# Shaping a minibinder against a Streptomyces I36 protein

The target was a peptidase inhibitor family I36 protein from Streptomyces.

Target sequence: MNARRKFLSVGAATVAALGATLVTAPDASARSMRGCDFPRVCFYKTQADYDAHRPTAAYKDVTSGFQKLGSRARGSVKAVNTRNDDGAIVTFANKPGTVCVQADSWWHFGSDVVTHIRIVDSPTC

Starting minibinder: MSKEEVLEEFREFLKKIKYKGYGGMNELMKKFRKYMEEKFPEFRKISYKEFKKLFKELLKEEKLI

Predicted structure:
């Protein structure tokens, strides 16, 4: 049961006159984006998967080292990180270096072939 | 500023930088925050956390997330 999300209706109005007019209550609801539910880092193998709100793989464990992505995540076109306090460091087959998919954010990979993930307990990695 | 005015500024910002859809959310957000703070000084009063929430709503409206 999804608790009806009644809290979403409460947070709407308070600071309308100031530059913070679109500020809702801080993250009172469970994060979900493109079918990726908190606290997951989700991958989308193709644009069609992303458009259909269907993650093809998800990860949630903080680890001490990199995990090899499974076939449903490797080379994905997009990733979504729904976590509040943990970033996801990813690596690539076709270029050196890493990318941080920060907490509560996304990354569009383009032609980069993502291969590994490490979720860390720092939101900015 | 009204919600509609902020959304229009976001659209103008995306045109100005010729946004192609690659890269990460936070890099785009930092650029947009700078754009808004330079053009509208009242945005300097908005915390990073609050600005991030606003930015995510703008992305939804533009179907970028």
């Amino acid at each position: 049961m999804n608790a009806r999300r009644k809290f979403l209706s409460v947070g709407a109005a308070t600071v309308a006159a100031l530059g913070a007019t679109l500020v809702t209550a801080p993250d009172a609801s469970a994060r979900s984006m493109r079918g990726c539910d908190f606290p997951r880092v989700c991958f989308y193998k193709t644009q069609a998967d992303y458009d259909a709100h269907r993650p093809t793989a998800a990860y949630k464990d903080v680890t001490s080292g990199f995990q090899k992505l499974g076939s449903r995540a490797r080379g994905s076109v997009k990733a979504v990180n729904t976590r509040n306090d943990d970033g996801a460091i990813v690596t690539f087959a076709n270029k050196p270096g890493t990318v941080c998919v920060q907490a509560d954010s996304w990354w569009h990979f383009g032609s980069d072939v993502v291969t590994h993930i490490r979720i860390v307990d720092s939101p900015t990695c | 500023m009204s919600k509609e005015e902020v959304l229009e500024e976001f659209r103008e910002f995306l045109k100005k930088i010729k946004y192609k859809g690659y890269g990460g959310m936070n890099e785009l957000m930092k650029k947009f925050r700078k754009y808004m703070e330079e053009k509208f000084p009242e945005f300097r009063k908005i915390s990073y956390k609050e600005f991030k929430k606003l930015f995510k709503e703008l992305l939804k409206e533009e179907k970028l997330i």

All structures and effects on binding described here were computed predictions, and none was measured in a laboratory.

## The glycine-rich loop and its supporting helices

Round 1 applied G24W+L59V to the starting design, the first parent. The binder's Gly24, in a loop, had grazed the target's Trp106 and Trp107, while Leu59 in binder helix 4 had rested against Trp106. Owing to these mutations, the complex was predicted to weaken, and the parent was kept. The mutant could not be placed reliably on the target. A bulky ring may have crowded the loop, or the shorter valine may have fitted poorly.

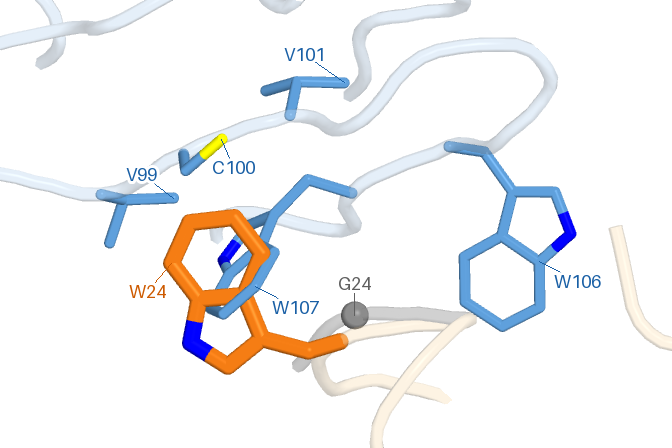
G24W laid onto the parent's pose near target Trp106 and Trp107, with the old side chain gray, the new one orange and target residues blue. These views use one predicted model apiece and draw its polar contacts as dashes; only those that persist from model to model count as bonds in the text.

Round 2 tried I46L+E50Q. Neither Ile46, in a binder loop, nor Glu50, in helix 4, had made lasting contact with the target. In the model, this mutant looked like an improvement, and it became the parent. The binder shifted on the target, but neither new side chain gained a steady partner, so direct contacts did not explain the gain.

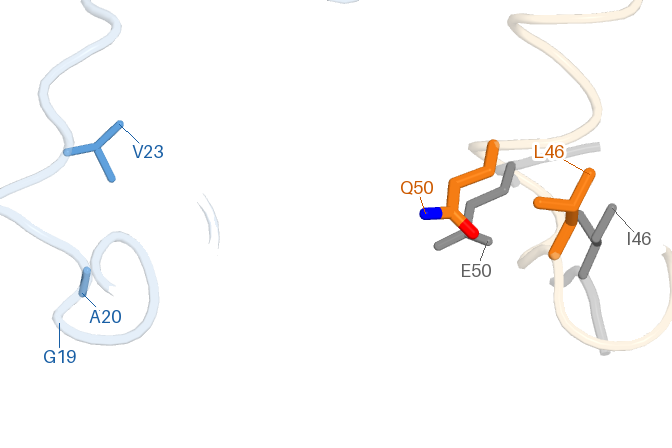
I46L+E50Q with target Gly19, Ala20 and Val23.

Round 3 combined G24P+L54I. The binder's Gly24 had brushed the two target tryptophans, and its Leu54, in helix 4, had held no regular contact. As a result of the pair, predicted affinity fell sharply, and the parent stayed. No dependable binding arrangement emerged. Glycine can adopt backbone angles that proline cannot, so a distorted loop was a plausible cause.

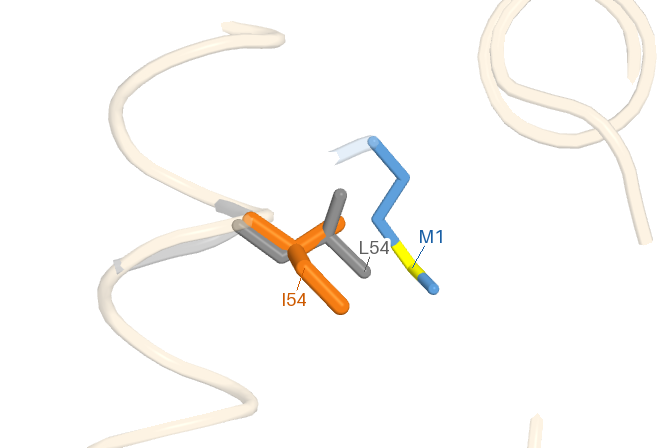
L54I laid onto the parent's pose, with target Met1.

Round 4 introduced G24N+I65T. Gly24 had the same light contacts, while the binder's terminal Ile65 had leaned on target Met33 and hydrogen-bonded through its backbone to target Arg34. Modelling placed the mutant far below the parent, and it was dropped. Its position on the target was uncertain. Three very different replacements for Gly24 had now accompanied losses, suggesting a need for glycine, although each came with a second mutation.

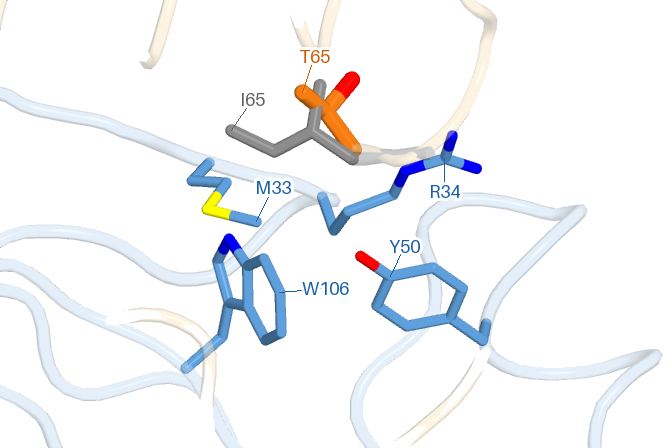
I65T laid onto the parent's pose among target Met33, Arg34, Tyr50 and Trp106.

Round 5 made K3L+F40Y, in binder helix 1 and a loop, where neither old residue had consistently touched the target. The pair left predicted affinity about as it was and was not adopted. Neither new residue engaged the target. The pose shifted and binder Tyr22 came to lie against target His108, without evident net benefit.

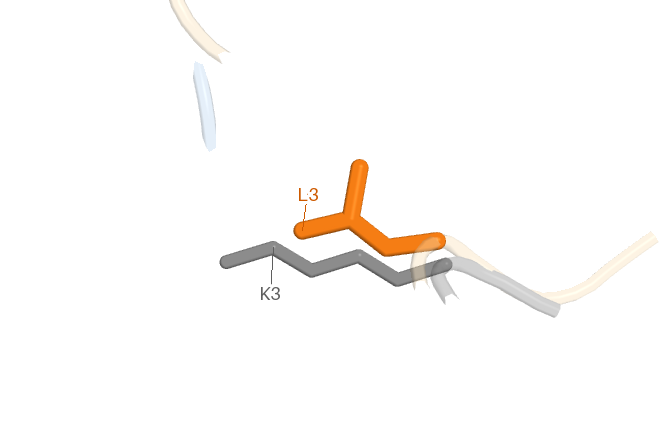
K3L with the parent laid onto the new pose and no target residue near enough to draw.

## Around the target's Asp104 to His108 strand

Round 6 tested G23V+K56Y. The binder's Gly23 had shared a backbone-to-backbone hydrogen bond with target His108, and Lys56 in helix 4 had formed a salt bridge with target Asp104. The computed verdict was much worse, and the parent remained. The model found no convincing pose. Branched valine may have strained the loop, and tyrosine could not supply the positive charge that suits an aspartate; either could have mattered.

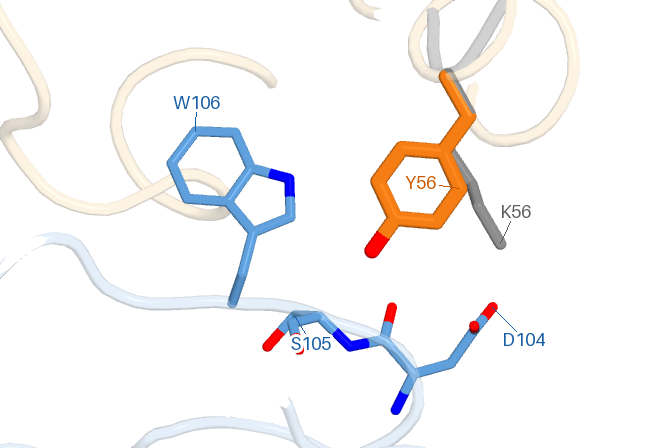
K56Y laid onto the parent's pose beside target Asp104, Ser105 and Trp106.

Round 7 brought in K53E+L64R. Lys53, in binder helix 4, had lacked a steady partner, and Leu64, in the binder's tail, had only skimmed target Trp106 and His108. Owing to this pair, the modelled complex strengthened greatly, and both mutations joined the parent.

The contacts offered little explanation. Arg64 made no lasting contact, and Glu53 sat near the like-charged target Asp104, normally an unfavorable arrangement. As the pose shifted, binder Glu27 left target Trp107, binder Ile65 left target Met33, and binder Lys52 lost its hydrogen bond to the backbone of target Ala103. The benefit may have come from how the binder sat as a whole.

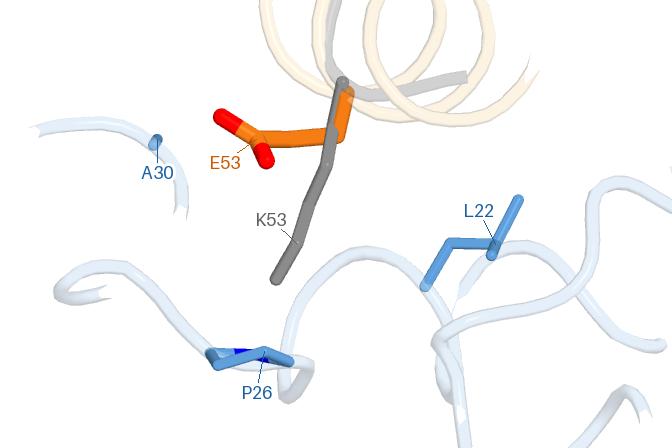
K53E with the parent laid onto the new pose, near target Leu22, Pro26 and Ala30.

Round 8 tried N26L+K63L. Asn26, in binder helix 2, had hydrogen-bonded to target Ser105, and the backbone of Lys63, in the tail, to target Arg34. This mutant looked like a long step backward in the prediction and was set aside. It had no trustworthy placement. Leucine lacks the side-chain amide that can pair with a serine hydroxyl, which may have contributed, though the tail mutation could also have been responsible.

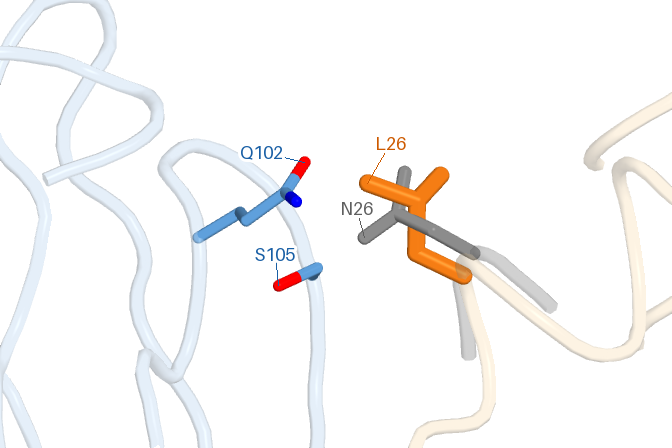
N26L with target Gln102 and Ser105.

Round 9 made M25Y+K52R. Met25, in binder helix 2, had nestled against target Ser105 and Trp106 and paired backbones with Trp106. Lys52, in helix 4, had held target Asp104 through packing, a salt bridge and a hydrogen bond to its backbone. As a result of the mutations, expected affinity dropped steeply, and the parent stood. No clear binding mode survived. Arginine preserved the charge and tyrosine offered a packing surface, so the trouble may have been size or shape at these closely fitted sites.

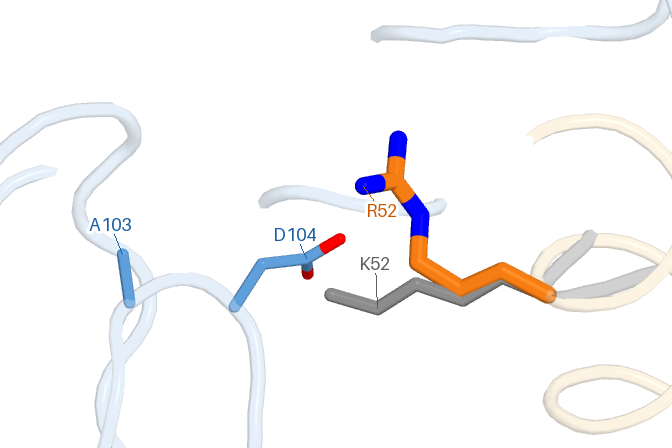
K52R laid onto the parent's pose beside target Ala103 and Asp104.

Round 10 applied Y19L+E42D. The binder's loop residue Tyr19 had lightly touched target Trp106 and His108, whereas Glu42 in helix 3 had no stable contact. The model ranked the mutant well below the parent, so it was discarded. The binder took a different pose, with the Leu19 backbone hydrogen-bonding to target Ser111. Those bonds apparently did not make up for leaving the earlier arrangement, which the aromatic ring may have helped to support.

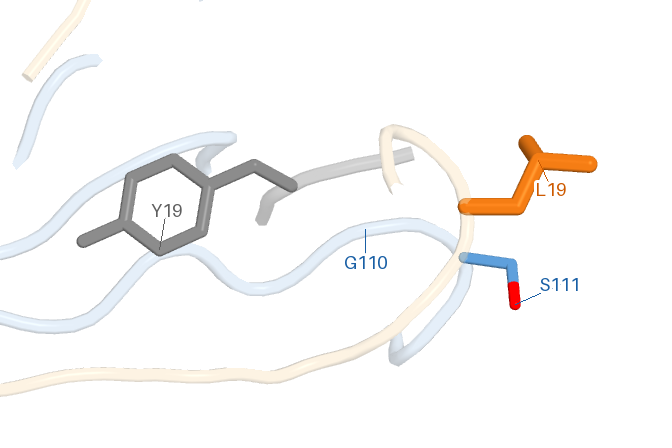
Y19L with the parent laid onto the new pose, near target Gly110 and Ser111.

Round 11 paired G23R+E42K. Binder Gly23 had bonded to the backbone of target His108, and binder Glu42 had remained unengaged. The pair severely weakened predicted affinity and was not kept. The mutant could not be positioned with confidence. As with valine in round 6, a side chain at position 23 may have disturbed the backbone pairing, although neither round isolated it.

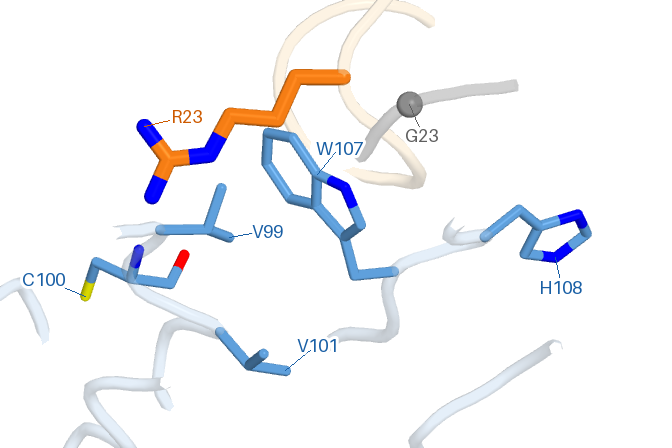
G23R laid onto the parent's pose among target Val99, Cys100, Val101, Trp107 and His108.

## Facing the target's N-terminal stretch

Round 12 placed Q50N+L54I in binder helix 4. Gln50 had no regular partner, while Leu54 in this parent had lain against target Ala13. The computed call was no real difference, and the parent was retained. Neither new residue held a contact, and in the shifted pose the backbone of binder Ile65 gained a hydrogen bond to target Arg34. The Ala13 contact therefore seemed dispensable, or easily compensated.

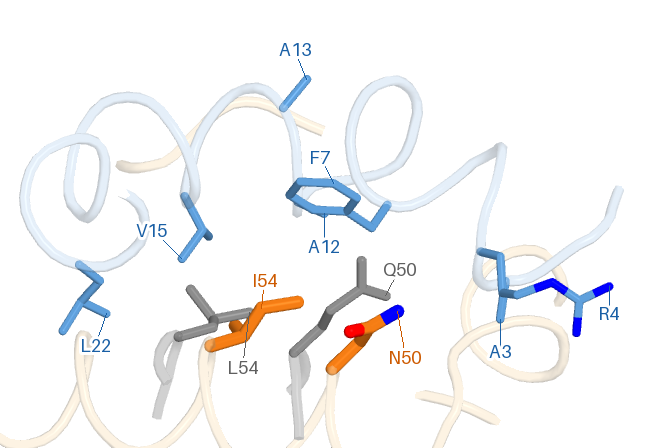
Q50N+L54I with target residues including Phe7, Ala12, Ala13 and Leu22.

Round 13 changed the binder's N terminus with M1F+S2Y. Met1 had grazed target Thr14 and Val15, and Ser2 had touched nothing consistently. Owing to these mutations, the predicted complex weakened greatly, and they were left behind. In a different pose, Phe1 brushed target Lys6 and Tyr2 lay against target Val10. The added aromatic rings may have encouraged a competing, poorer arrangement.

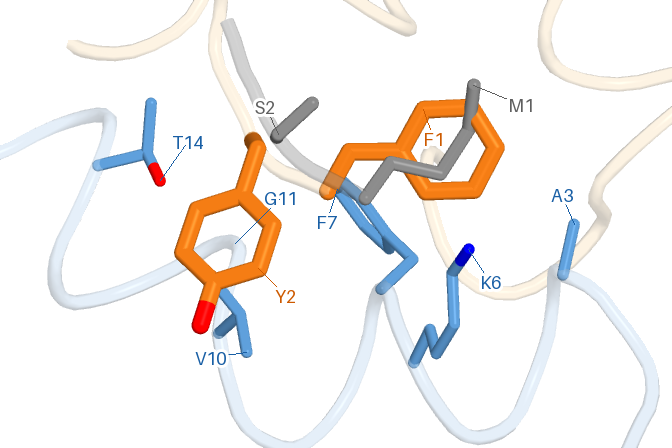
M1F+S2Y with the parent laid onto the new pose, near target Lys6, Phe7, Val10 and Thr14.

## The helices and tail around the target's Trp106

Round 14 tested M25D+K39N, both in binder helix 2. Met25 had covered target Ser105 and Trp106 and bonded to the latter's backbone, while Lys39 had no lasting contact. The modelled mutant looked like a major setback, and the parent stayed. No reliable pose was found. Aspartate is short and charged, and was probably a poor substitute for flexible, nonpolar methionine against a tryptophan.

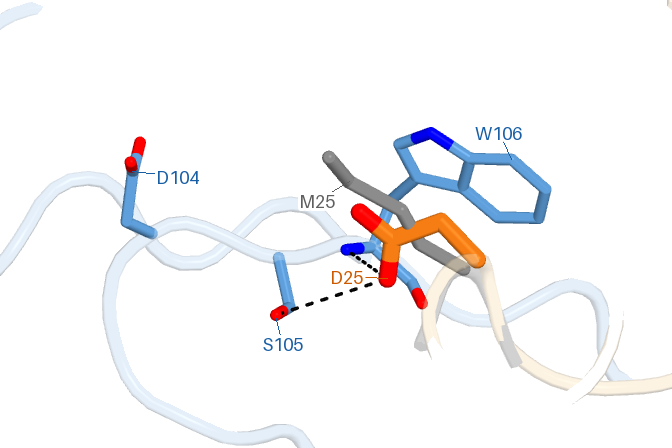
M25D with target Asp104, Ser105 and Trp106.

Round 15 made E4D+Q50N, in binder helices 1 and 4, at sites that had not steadily engaged the target. With these mutations, predicted affinity roughly held, and the parent was unchanged. The pose shifted, but neither new residue found a partner. Shortening each side chain by one carbon while keeping its functional group presumably mattered little at such sites.

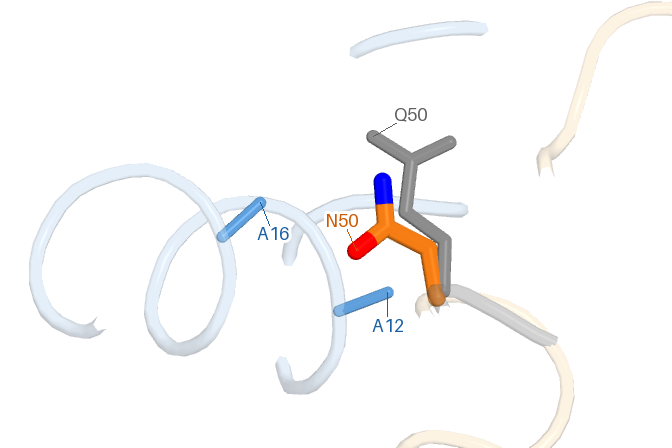
Q50N with the parent laid onto the new pose, near target Ala12 and Ala16.

Round 16 combined L59M+K63G. Binder Leu59 had pressed against target Trp106, and the backbone of binder Lys63 had bonded to target Arg34. The prediction put the mutant far beneath the parent, and it was dropped.

Met59 still met Trp106, joined by binder Phe55, but Gly63 lost the Arg34 bond. In the shifted pose, binder Ile65 traded its backbone hydrogen bond to target Tyr50 for one to Arg34 and settled against target Met33. Lys63 may have helped set the shape of the tail, which would also fit round 8, but these mixed changes did not identify a cause.

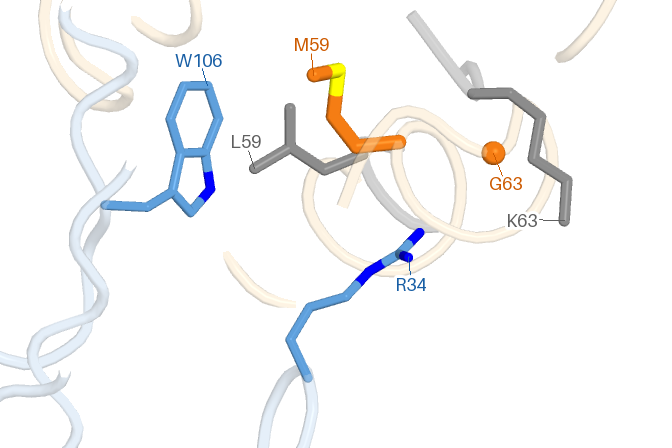
L59M+K63G with target Arg34 and Trp106.

Round 17 tried K3L+N26P. Binder Lys3 had no steady contact, and binder Asn26 had hydrogen-bonded to target Ser105. The pair cut modelled affinity heavily and was not adopted. The binding arrangement was left unresolved. Since K3L had been tolerated in round 5, suspicion fell on Pro26, which, like leucine earlier, removed the amide and might also have distorted helix 2.

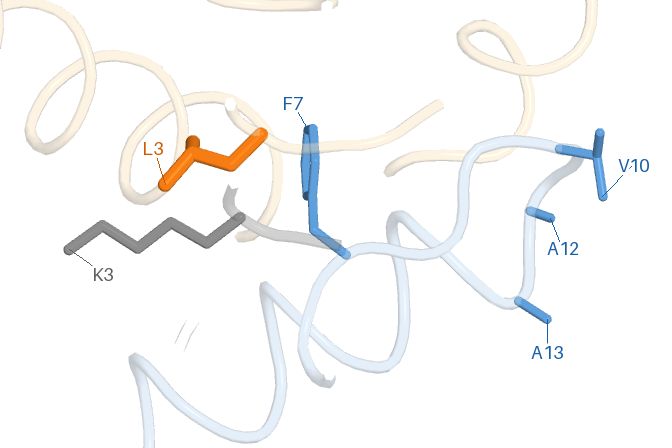
K3L with target Phe7, Val10, Ala12 and Ala13.

Round 18 introduced M25E+K63F. Binder Met25 had lain along target Ser105 and Trp106, and binder Lys63 had made its backbone bond to target Arg34. The predicted result was far worse, and the parent remained. The model settled on no credible pose. Glutamate is closer to methionine in length than aspartate is, hinting that reach alone was not enough, although Phe63 may have shared the blame.

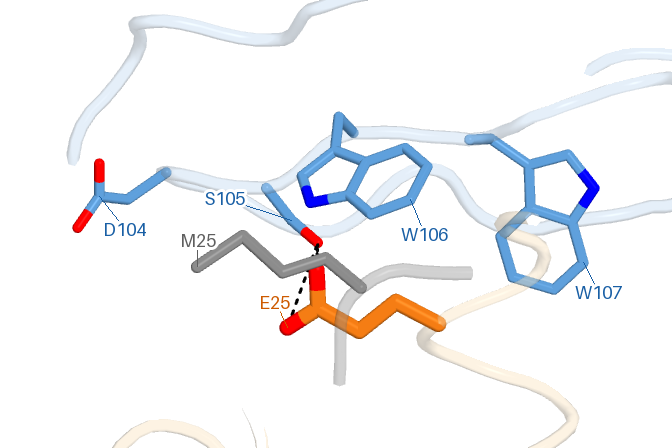
M25E with target Asp104, Ser105, Trp106 and Trp107.

Round 19 made L54I+L59G in binder helix 4. Leu54 had rested on target Ala13 and Leu59 on target Trp106. Owing to this pair, the complex was predicted to strengthen, and the mutant became the parent.

Ile54 had no steady contact, and Gly59 only grazed target Arg34. The pose shifted, however: binder Tyr19 hydrogen-bonded to target His108, and binder Tyr22 hydrogen-bonded to target Lys95 and lay against target Asp112. Binder Glu53 also no longer sat close to the like charge of target Asp104. Removing the side chain at position 59, which valine and methionine had not done, may have let the binder resettle. L54I had been part of a neutral pair in round 12, but neither mutation was tested alone.

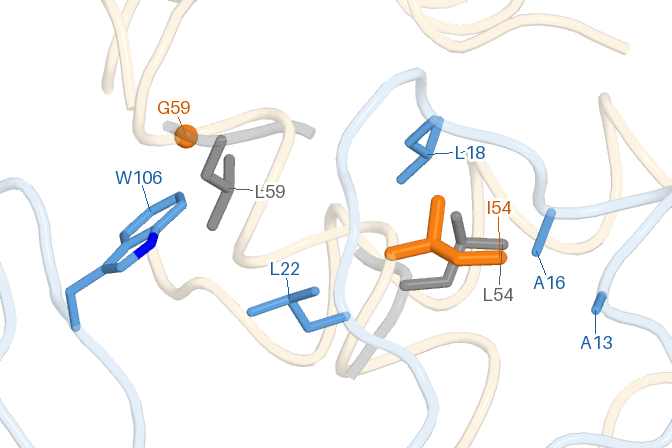
L54I+L59G with target Ala13, Ala16, Leu18, Leu22 and Trp106.

## The interface as a whole

The best design came from round 19 and carried I46L+E50Q+K53E+L54I+L59G+L64R. It was predicted to bind far better than the starting design, and its interface was modelled with confidence.

Final sequence: MSKEEVLEEFREFLKKIKYKGYGGMNELMKKFRKYMEEKFPEFRKLSYKQFKEIFKELGKEEKRI

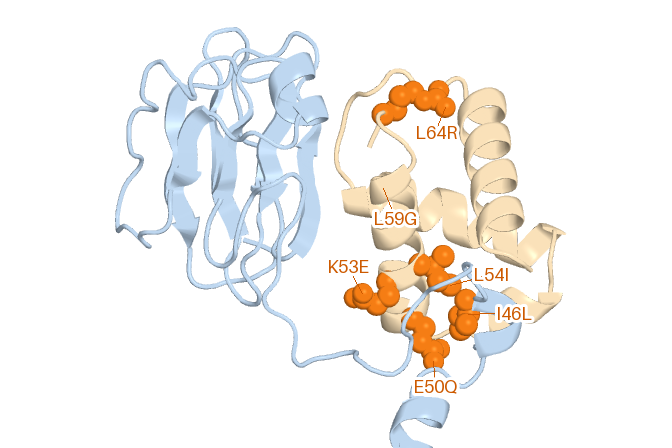
The final complex, with the target pale blue, the binder pale orange and side chains that differ from the start as orange spheres.

The predictions favored a binder that paired its backbone with the target's Asp104 to His108 strand, through Gly23 and Met25. They preferred glycine at binder positions 23 and 24, flexible nonpolar methionine at 25, and an amide at 26 for target Ser105. The binder's positive Lys52 and Lys56 complemented target Asp104, while its hydrophobic Met25, Leu28, Phe55 and Ile65 surrounded target Trp106. Binder tyrosines at 19 and 22 extended the hydrogen bonding to target His108, Lys95 and Asp112.

The predictions disfavored variants with side chains on the two loop glycines, acidic or aromatic residues at 25, aromatic residues at the N terminus, or replacements for Tyr19, Asn26, Lys52, Lys56, Lys63 or Ile65. Because mutations always came in pairs, each preference remained an inference. The predicted gains came from leaving the strand-binding residues intact while changing positions in and around helix 4 and the tail, each time with a shift in how the binder sat on the target.